# Changing a nanobody against a CsbD family protein

The target is a bacterial CsbD family protein: MIKRTLTAIALSTALVSGVVYADGVWDQIEGNWTQFKGQVQDTWGELTDDEMDQIEGKRDQLVGIIQEKYGLAKEAAEQQVDEWAEKIGS

The starting nanobody binder, numbered sequentially along its chain, is: QVQLQESGGGLVQAGGSLRLSCAVSGSFGSILVMDWYRQAPGKQRELVASLTNRGLTTYADSVKGRFTITRDNAKNTVYLQMNSLKPEDTAVYYCHAIVKDRYDSSVKYQYWGQGTQVTVSS

The two are predicted to dock like this:
Amino acid sequence: MIKRTLTAIALSTALVSGVVYADGVWDQIEGNWTQFKGQVQDTWGELTDDEMDQIEGKRDQLVGIIQEKYGLAKEAAEQQVDEWAEKIGS
Amino acid sequence: QVQLQESGGGLVQAGGSLRLSCAVSGSFGSILVMDWYRQAPGKQRELVASLTNRGLTTYADSVKGRFTITRDNAKNTVYLQMNSLKPEDTAVYYCHAIVKDRYDSSVKYQYWGQGTQVTVSS
């Protein structure tokens, strides 16, 4: 005889009044893109200044331009971008 | 034409180590990315480790902390050091490279090696 216990999902813990943190590392990157452009171009030397301006600190834009300029599959470009973002967020 | 030649595969007991090598030869401008992929029987080919020409490394979650990708620029050779090997690491390992054309740096090509078998016995 096998019994399974239903686990209640607590939904209300996400409601925090007066949250002071940004929603994620990409919000910080987007809000400070001018400061991050140089690091991005150092990491991906094939990207041009015009492409840096088009990215505007947005993850999906950076992934897409890396795919195009390097010929990478989407999943490979995402891994590079996410690894880079993890290093700067630490 | 560019050729990728893998070596260093073989049979090893679980917990053991192997070092794979991939030498790049032929006519190319520069190497932008060197990768290792693997494919187990009946599974899709998966990215294992990647190294860019600027030194950014990436690893699949299943191999982080156990595998290390490095490059010898003088020899145009990439290495995959595989430590703490598990039976689940058994696969054909493929070298993959993205290179710039020798004469037109705006043109890029991808090349695959023929693969090297890694077998990890329990």
């Amino acid at each position: 005889m096998i019994k399974r216990t239903l686990t209640a999902i607590a939904l209300s813990t996400a409601l925090v009044s007066g949250v002071v943190y940004a929603d994620g590392v990409w919000d910080q990157i987007e809000g400070n893109w001018t400061q991050f452009k140089g690091q991005v171009q150092d990491t991906w030397g094939e990207l041009t200044d015009d492409e840096m301006d088009q990215i505007e600190g947005k993850r999906d834009q950076l992934v897409g331009i890396i795919q195009e300029k390097y010929g990478l599959a989407k999943e490979a470009a995402e891994q590079q971008v996410d690894e880079w973002a993890e290093k700067i967020g630490s | 034409q560019v050729q990728l030649q893998e070596s260093g595969g073989g049979l090893v007991q679980a917990g053991g180590s192997l070092r794979l090598s991939c030498a790049v030869s032929g006519s190319f401008g520069s190497i932008l990315v060197m990768d290792w992929y693997r494919q187990a029987p009946g599974k899709q080919r998966e990215l294992v480790a990647s190294l860019t020409n600027r030194g950014l490394t990436t690893y699949a979650d299943s191999v982080k902390g156990r595998f290390t990708i490095t490059r010898d620029n003088a020899k145009n050779t990439v290495y995959l050091q595989m430590n703490s090997l598990k039976p689940e690491d058994t696969a054909v390992y493929y070298c993959h490279a993205i290179v710039k054309d020798r004469y037109d740096s705006s043109v890029k090509y991808q090349y695959w090696g023929q693969g090297t078998q890694v077998t990890v016995s329990s």

All structures and binding effects here are computed rather than measured, so they may be mistaken.

1. Binder R54 touches target D42 and T43, while binder K108 forms a salt bridge with target E46 and contacts K69 and Y70. How do R to H at position 54 and K to Q at position 108 alter the interaction? It is predicted to be greatly diminished, with no reliable binding arrangement. Removing positive charges beside acidic target residues may be the cause.

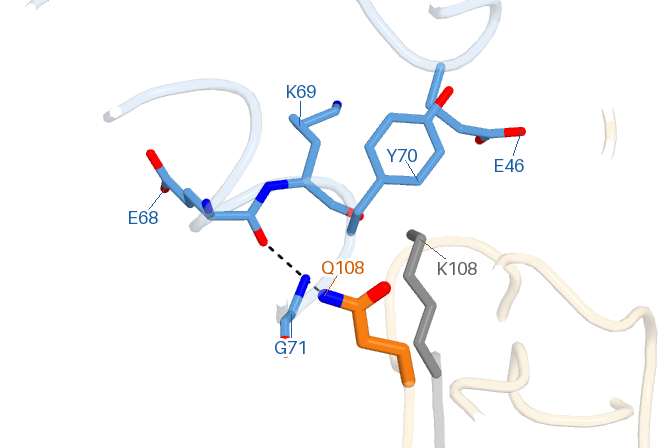
K to Q at position 108 near target E46, K69 and Y70, with the old side chain gray, the new orange and the target blue. Here and below, any dashes link polar atoms that lie close in one sampled model; the text goes by what most predictions agree on, which may be fewer bonds.

2. Binder V33 rests against target L72, and binder S50 grazes target Q80. Would one anticipate weaker binding with V to I at position 33 and S to A at position 50? Yes, much weaker binding is predicted. No convincing complex emerges to explain why such modest changes cost so much.

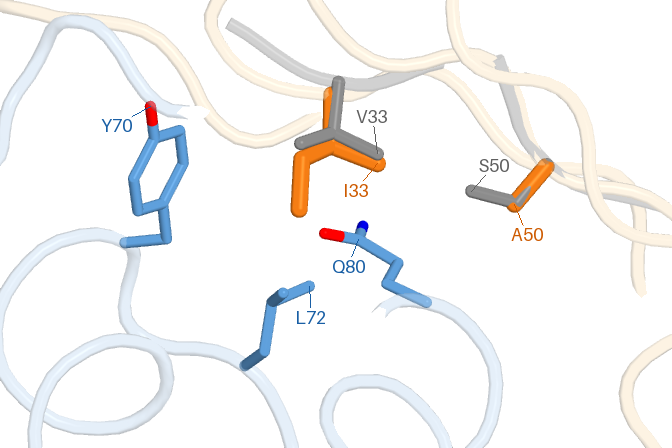
V to I at position 33 and S to A at position 50, overlaid on the parent pose near target L72 and Q80.

3. Binder L32 touches target E46 and Y70, binder S50 grazes target Q80, and binder L56 meets target T43, W44 and Q80. Will L to H at position 32, S to T at position 50 and L to W at position 56 make binding worse? Yes, far worse in the prediction. The binder's placement is uncertain; perhaps the rings fit poorly where the leucines sit.

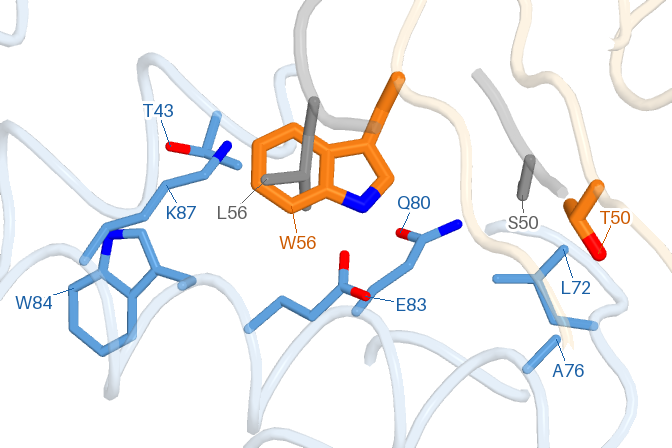
L to W at position 56 and S to T at position 50 near target T43, Q80 and W84.

4. Besides those two leucines, binder I98 contacts target Y70 and L72, and binder K100 pairs with target E46. Are L to Y at positions 32 and 56, I to M at position 98 and K to R at position 100 a good or bad idea? Bad: predicted binding drops sharply. Added bulk may crowd the interface, but without a dependable structure no single change can be blamed.

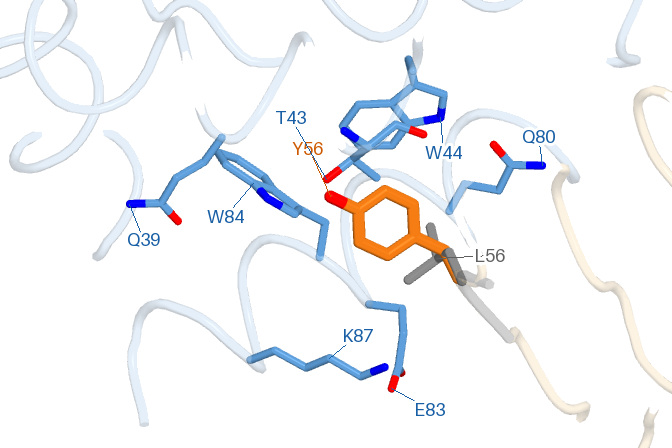
L to Y at position 56, overlaid on the parent pose near target T43, W44 and Q80.

5. Binder K108 pairs with target E46, and binder Q110 hydrogen-bonds to the target G71 backbone. What is the effect of K to F at position 108 and Q to L at position 110? Strongly unfavourable: modelled binding suffers, and no clear docking remains. A likely reason is that neither hydrophobic side chain can make those polar bonds.

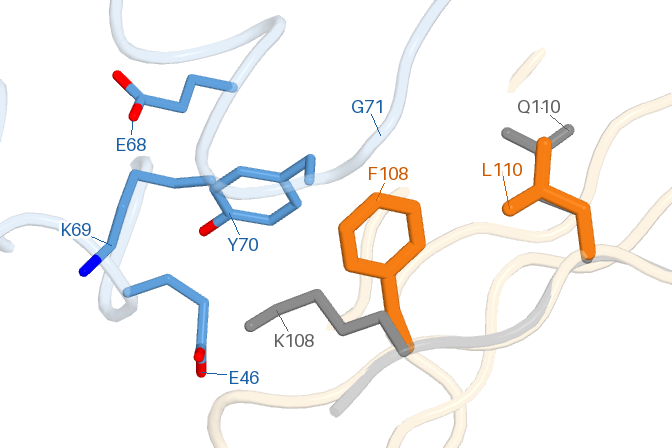
K to F at position 108 and Q to L at position 110, overlaid on the parent pose near target E46 and G71.

6. Binder T52 brushes target Q80, and binder I98 lies against target Y70 and L72. With T to Y at position 52 and I to Y at position 98, how would the binder fare? It is expected to do far worse than the parent sequence. The complex is unresolved, though two large rings may simply lack room.

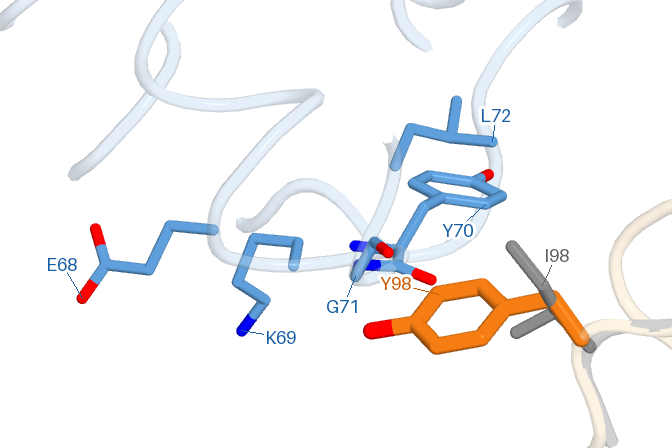
I to Y at position 98, overlaid on the parent pose near target Y70 and L72.

7. Binder R54 hydrogen-bonds to the target D42 backbone, and binder L56 touches target T43, W44 and Q80. How do R to T at position 54 and L to Y at position 56 alter the interaction? The predicted interaction is enhanced, and this variant becomes the parent sequence. Binder T54 bonds to the target T43 backbone. Binder Y56 keeps the leucine's contacts, reaches target W84 and hydrogen-bonds to the backbones of Q80 and W84. Elsewhere, binder N53 gains a bond to target E46, while binder K108 loses its bond to target K69. A ring that both packs and bonds plausibly helps, though the two changes are not separated.

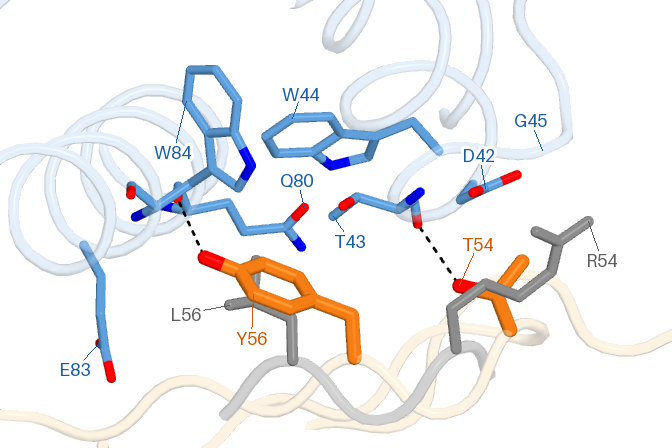
L to Y at position 56 and R to T at position 54 near target T43, Q80 and W84.

8. Binder T52 grazes target T43 and Q80, binder N53 bonds to target E46, and binder T58 touches target Q80 and E83. Would one anticipate weaker binding with T to S at position 52, N to K at position 53 and T to H at position 58? Yes, a large loss is predicted, with no trustworthy placement. The longer lysine and histidine may disrupt close contacts.

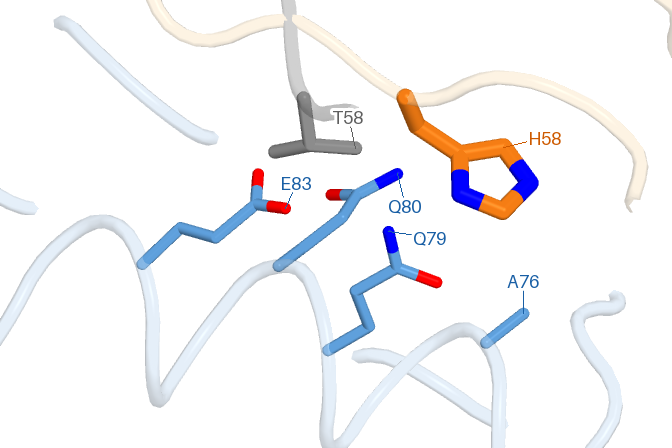
T to H at position 58 near target Q79, Q80 and E83.

9. Binder T52 only skims target T43 and Q80, binder T57 skims target E83 and K87, and binder Y109 has no lasting contact. Will T to L at position 52, T to A at position 57 and Y to D at position 109 make binding worse? No, it is predicted to improve, and all three enter the parent sequence. Binder L52 nestles against target W44, Y70 and Q80, while binder A57 and D109 make little or no contact. Binder K108 regains its bond to target K69, and binder N53 loses its bond to target E46. Hydrophobic packing against the target's aromatic rings is the likeliest benefit, although it is not tested alone.

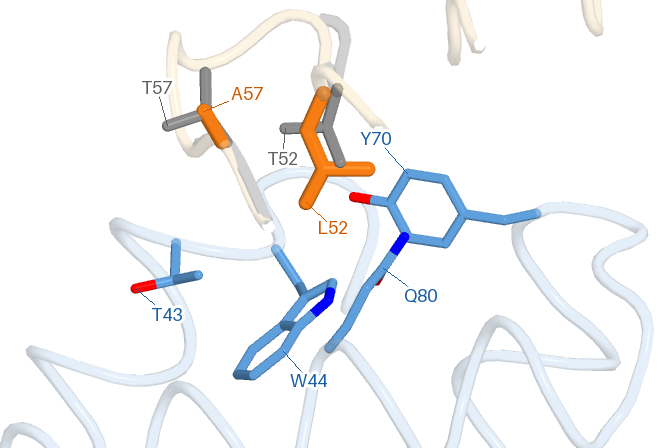
T to L at position 52 and T to A at position 57 near target W44, Y70 and Q80.

10. Binder R102 and V107 make no persistent target contact. Are R to L at position 102 and V to I at position 107 a good or bad idea? Neither, really: predicted binding holds steady, and the parent sequence stays. The replacements also fail to engage the target, which probably explains it.

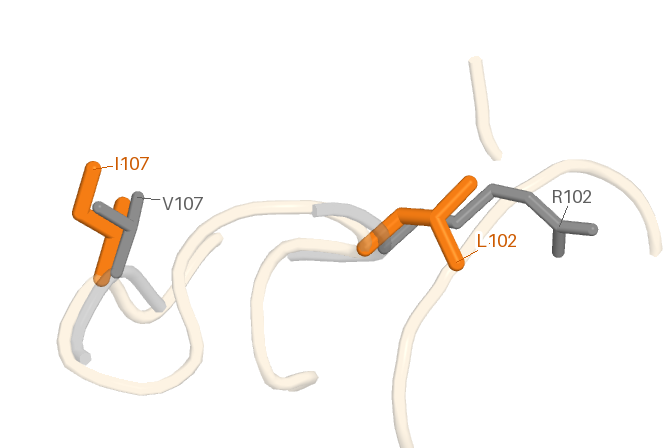
R to L at position 102 and V to I at position 107, with no target residue nearby.

11. Binder V33 and I98 cover target Y70 and L72, binder Y56 bonds to target Q80 and W84, and the binder Y59 backbone bonds to target E83. What is the effect of V to Y at position 33, Y to S at position 56, Y to H at position 59 and I to Y at position 98? Very unfavourable for computed binding, with no settled complex. Serine probably cannot match tyrosine's reach, and the new tyrosines may crowd their shared patch.

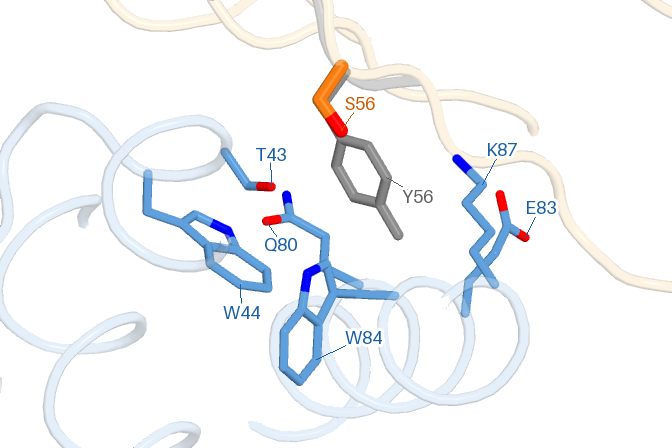
Y to S at position 56 near target T43, Q80 and W84.

12. Binder T58 touches target Q80 and E83, while binder V107 has no stable partner. With T to I at position 58 and V to I at position 107, how would the binder fare? It is predicted to be on par with the parent sequence, which is kept. Binder I58 adds contact with target Q79, but losses elsewhere, including the bond from binder Y59 to target E83, may offset this.

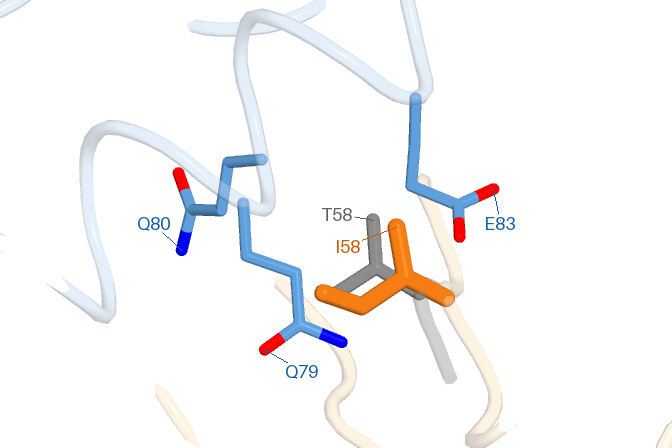
T to I at position 58 near target Q79, Q80 and E83.

13. Binder N53 lightly touches target E46, and binder K108 bonds to the target K69 backbone. How do N to Y at position 53 and K to D at position 108 alter the interaction? The modelled interaction is severely diminished and its geometry uncertain. Aspartate may be repelled by target E46 and E68.

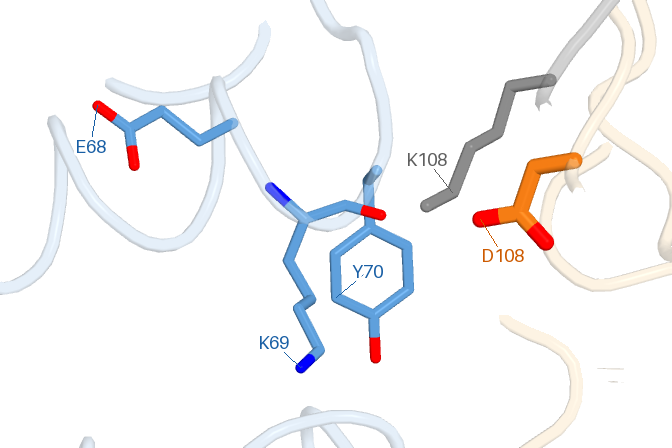
K to D at position 108 near target E68, K69 and Y70.

14. Binder L52 touches target W44 and Y70; binder Y56, K100 and K108 bond to target Q80 and W84, to E46 and to K69, respectively. Would one anticipate weaker binding with L to Y at position 52, Y to F at position 56, K to E at position 100 and K to Y at position 108? Yes, far weaker binding is expected, and no credible docking appears. Losing the hydroxyl at position 56 and facing target E46 with another acid are both plausible costs.

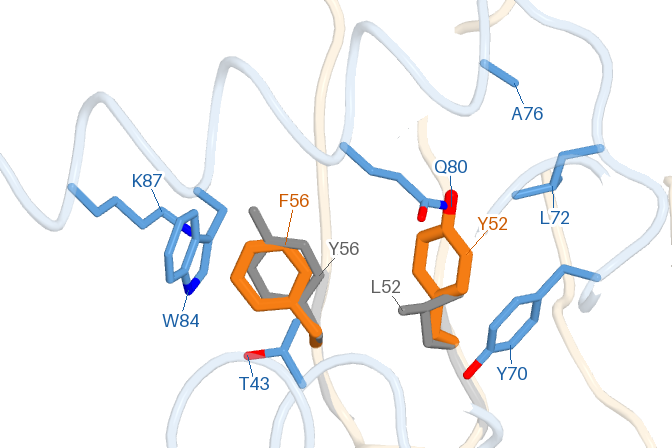
Y to F at position 56 and L to Y at position 52, overlaid on the parent pose near target Y70, Q80 and W84.

15. The binder Y59 backbone bonds to target E83, and binder K108 to the target K69 backbone. Will Y to H at position 59 and K to Y at position 108 make binding worse? Yes, worse as modelled. Binder H59 keeps its backbone bond, and binder Y108 bonds to target E46 and leans on K69. The lost positive charge may matter, as may binder L52 slipping off target Y70.

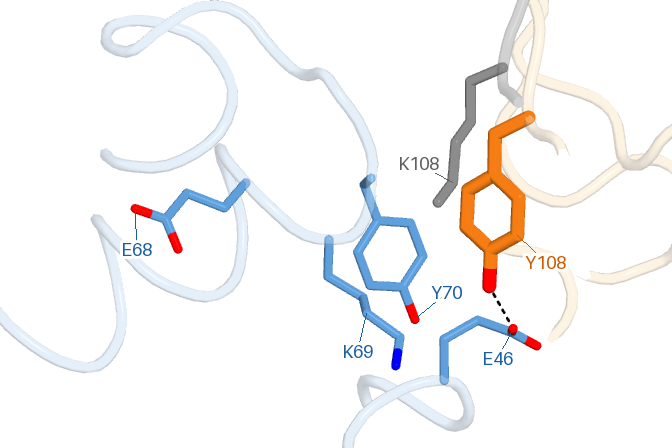
K to Y at position 108 near target E46 and K69.

16. Binder L32 contacts target E46 and Y70, and binder I98 contacts target Y70 and L72. Are L to W at position 32 and I to K at position 98 a good or bad idea? Bad: predicted binding falls steeply, leaving no well-defined complex. This largely hydrophobic patch may accept neither the bulk nor the charge.

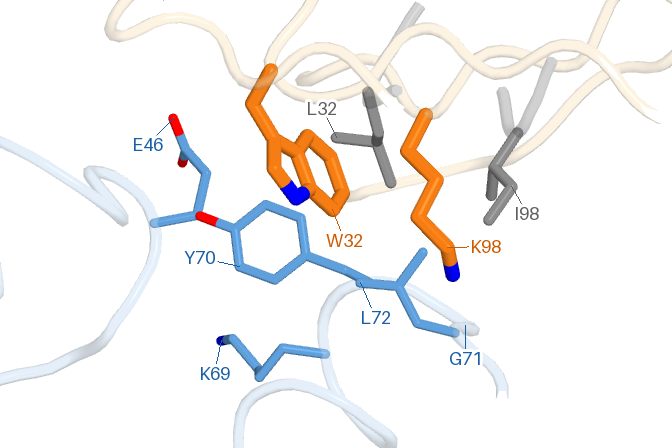
L to W at position 32 and I to K at position 98 near target E46, Y70 and L72.

17. Binder V33 and I98 both meet target Y70 and L72, and binder Y56 bonds to target Q80 and W84. What is the effect of V to I at position 33, Y to L at position 56 and I to M at position 98? Unfavourable: predicted binding suffers. Binder I33 keeps only target L72, and binder M98 shifts to target G71. Binder L56 touches target T43, Q80 and K87 but cannot make the hydroxyl's bonds. Losing these and some coverage of target Y70 probably contributes.

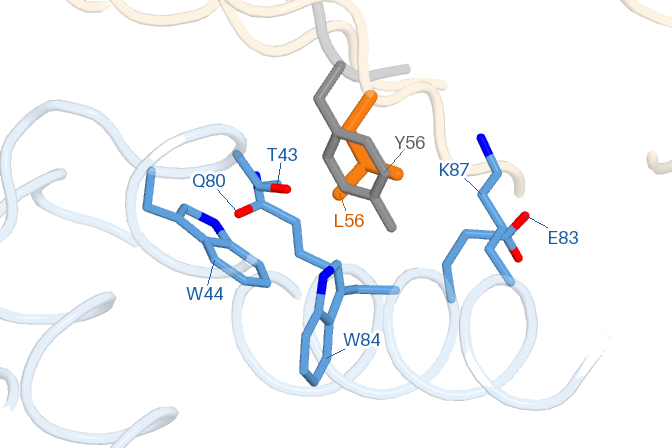
Y to L at position 56 near target T43, Q80 and K87.

18. Binder Y56 lies against target T43, Q80 and W84, binder T58 against target Q80 and E83, and binder I98 against target Y70 and L72. With Y to Q at position 56, T to K at position 58 and I to F at position 98, how would the binder fare? Far worse than the parent sequence, by prediction. No reliable arrangement is found, perhaps because three packing sites are disturbed together.

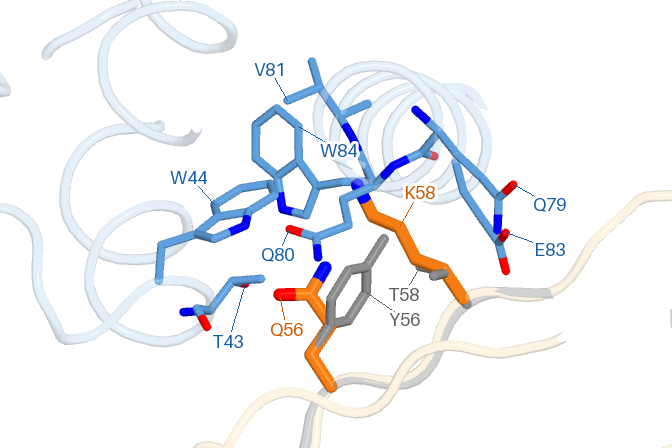
Y to Q at position 56 and T to K at position 58, overlaid on the parent pose near target Q80, E83 and W84.

19. Binder L52 touches target W44, Y70 and Q80, binder T58 touches target Q80 and E83, and binder G29 and V107 lack lasting contacts. How do G to S at position 29, L to V at position 52, T to V at position 58 and V to I at position 107 alter the interaction? It is predicted to be enhanced, and all four are kept. Binder V52 retains only target Y70, binder V58 adds target Q79, and binder N53 again bonds to target E46. Binder S29 and I107 remain unengaged. Variant 12 gains similar contacts without benefit, so the contacts do not fully explain this result.

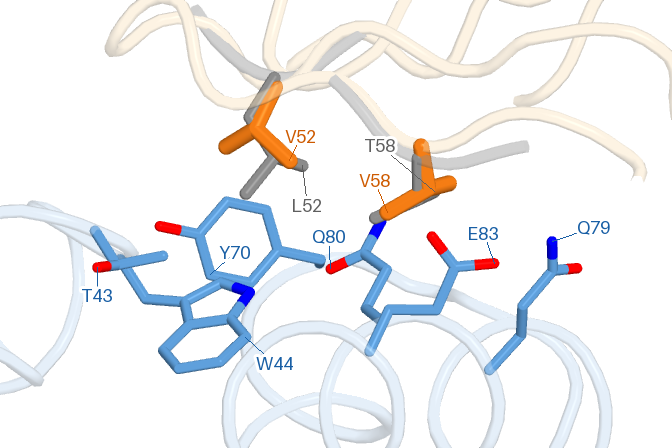
L to V at position 52 and T to V at position 58 near target Y70, Q79 and E83.

The best design combines variants 7, 9 and 19 and is predicted to bind far better than the start: QVQLQESGGGLVQAGGSLRLSCAVSGSFSSILVMDWYRQAPGKQRELVASLVNTGYAVYADSVKGRFTITRDNAKNTVYLQMNSLKPEDTAVYYCHAIVKDRYDSSIKDQYWGQGTQVTVSS

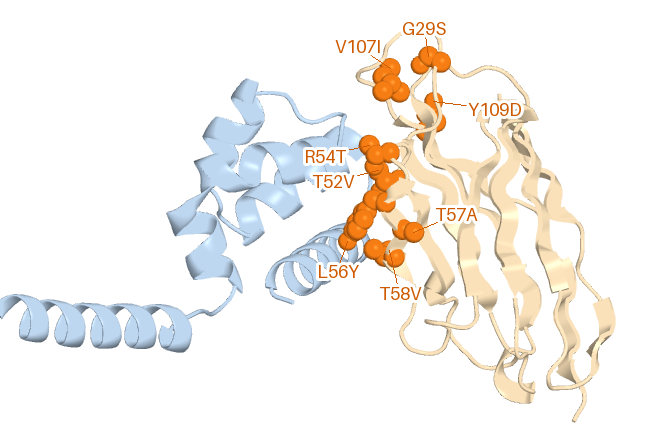
The final complex, with the target pale blue, the binder pale orange and side chains that differ from the start as orange spheres.

Against this target, the predictions favour modest aliphatic side chains at binder positions 32, 33, 52 and 98, covering target Y70 and L72. They favour tyrosine at position 56, packing among target T43, W44, Q80 and W84 and bonding to the backbone, with threonine at 54 and a small branched residue such as valine at 58. Around this core, binder N53 and K100 supply a hydrogen bond and a positive charge to target E46, binder K108 and Q110 meet target K69 and G71, and binder K64 pairs with target E83.

They disfavour rings at binder positions 32, 33, 52 and 98, acids at 100 or 108, and giving up binder Y56 or K108. Even conservative changes at 33 and 98 appear only in variants predicted to bind less well. Because every variant combines changes, these preferences are inferred from recurring patterns.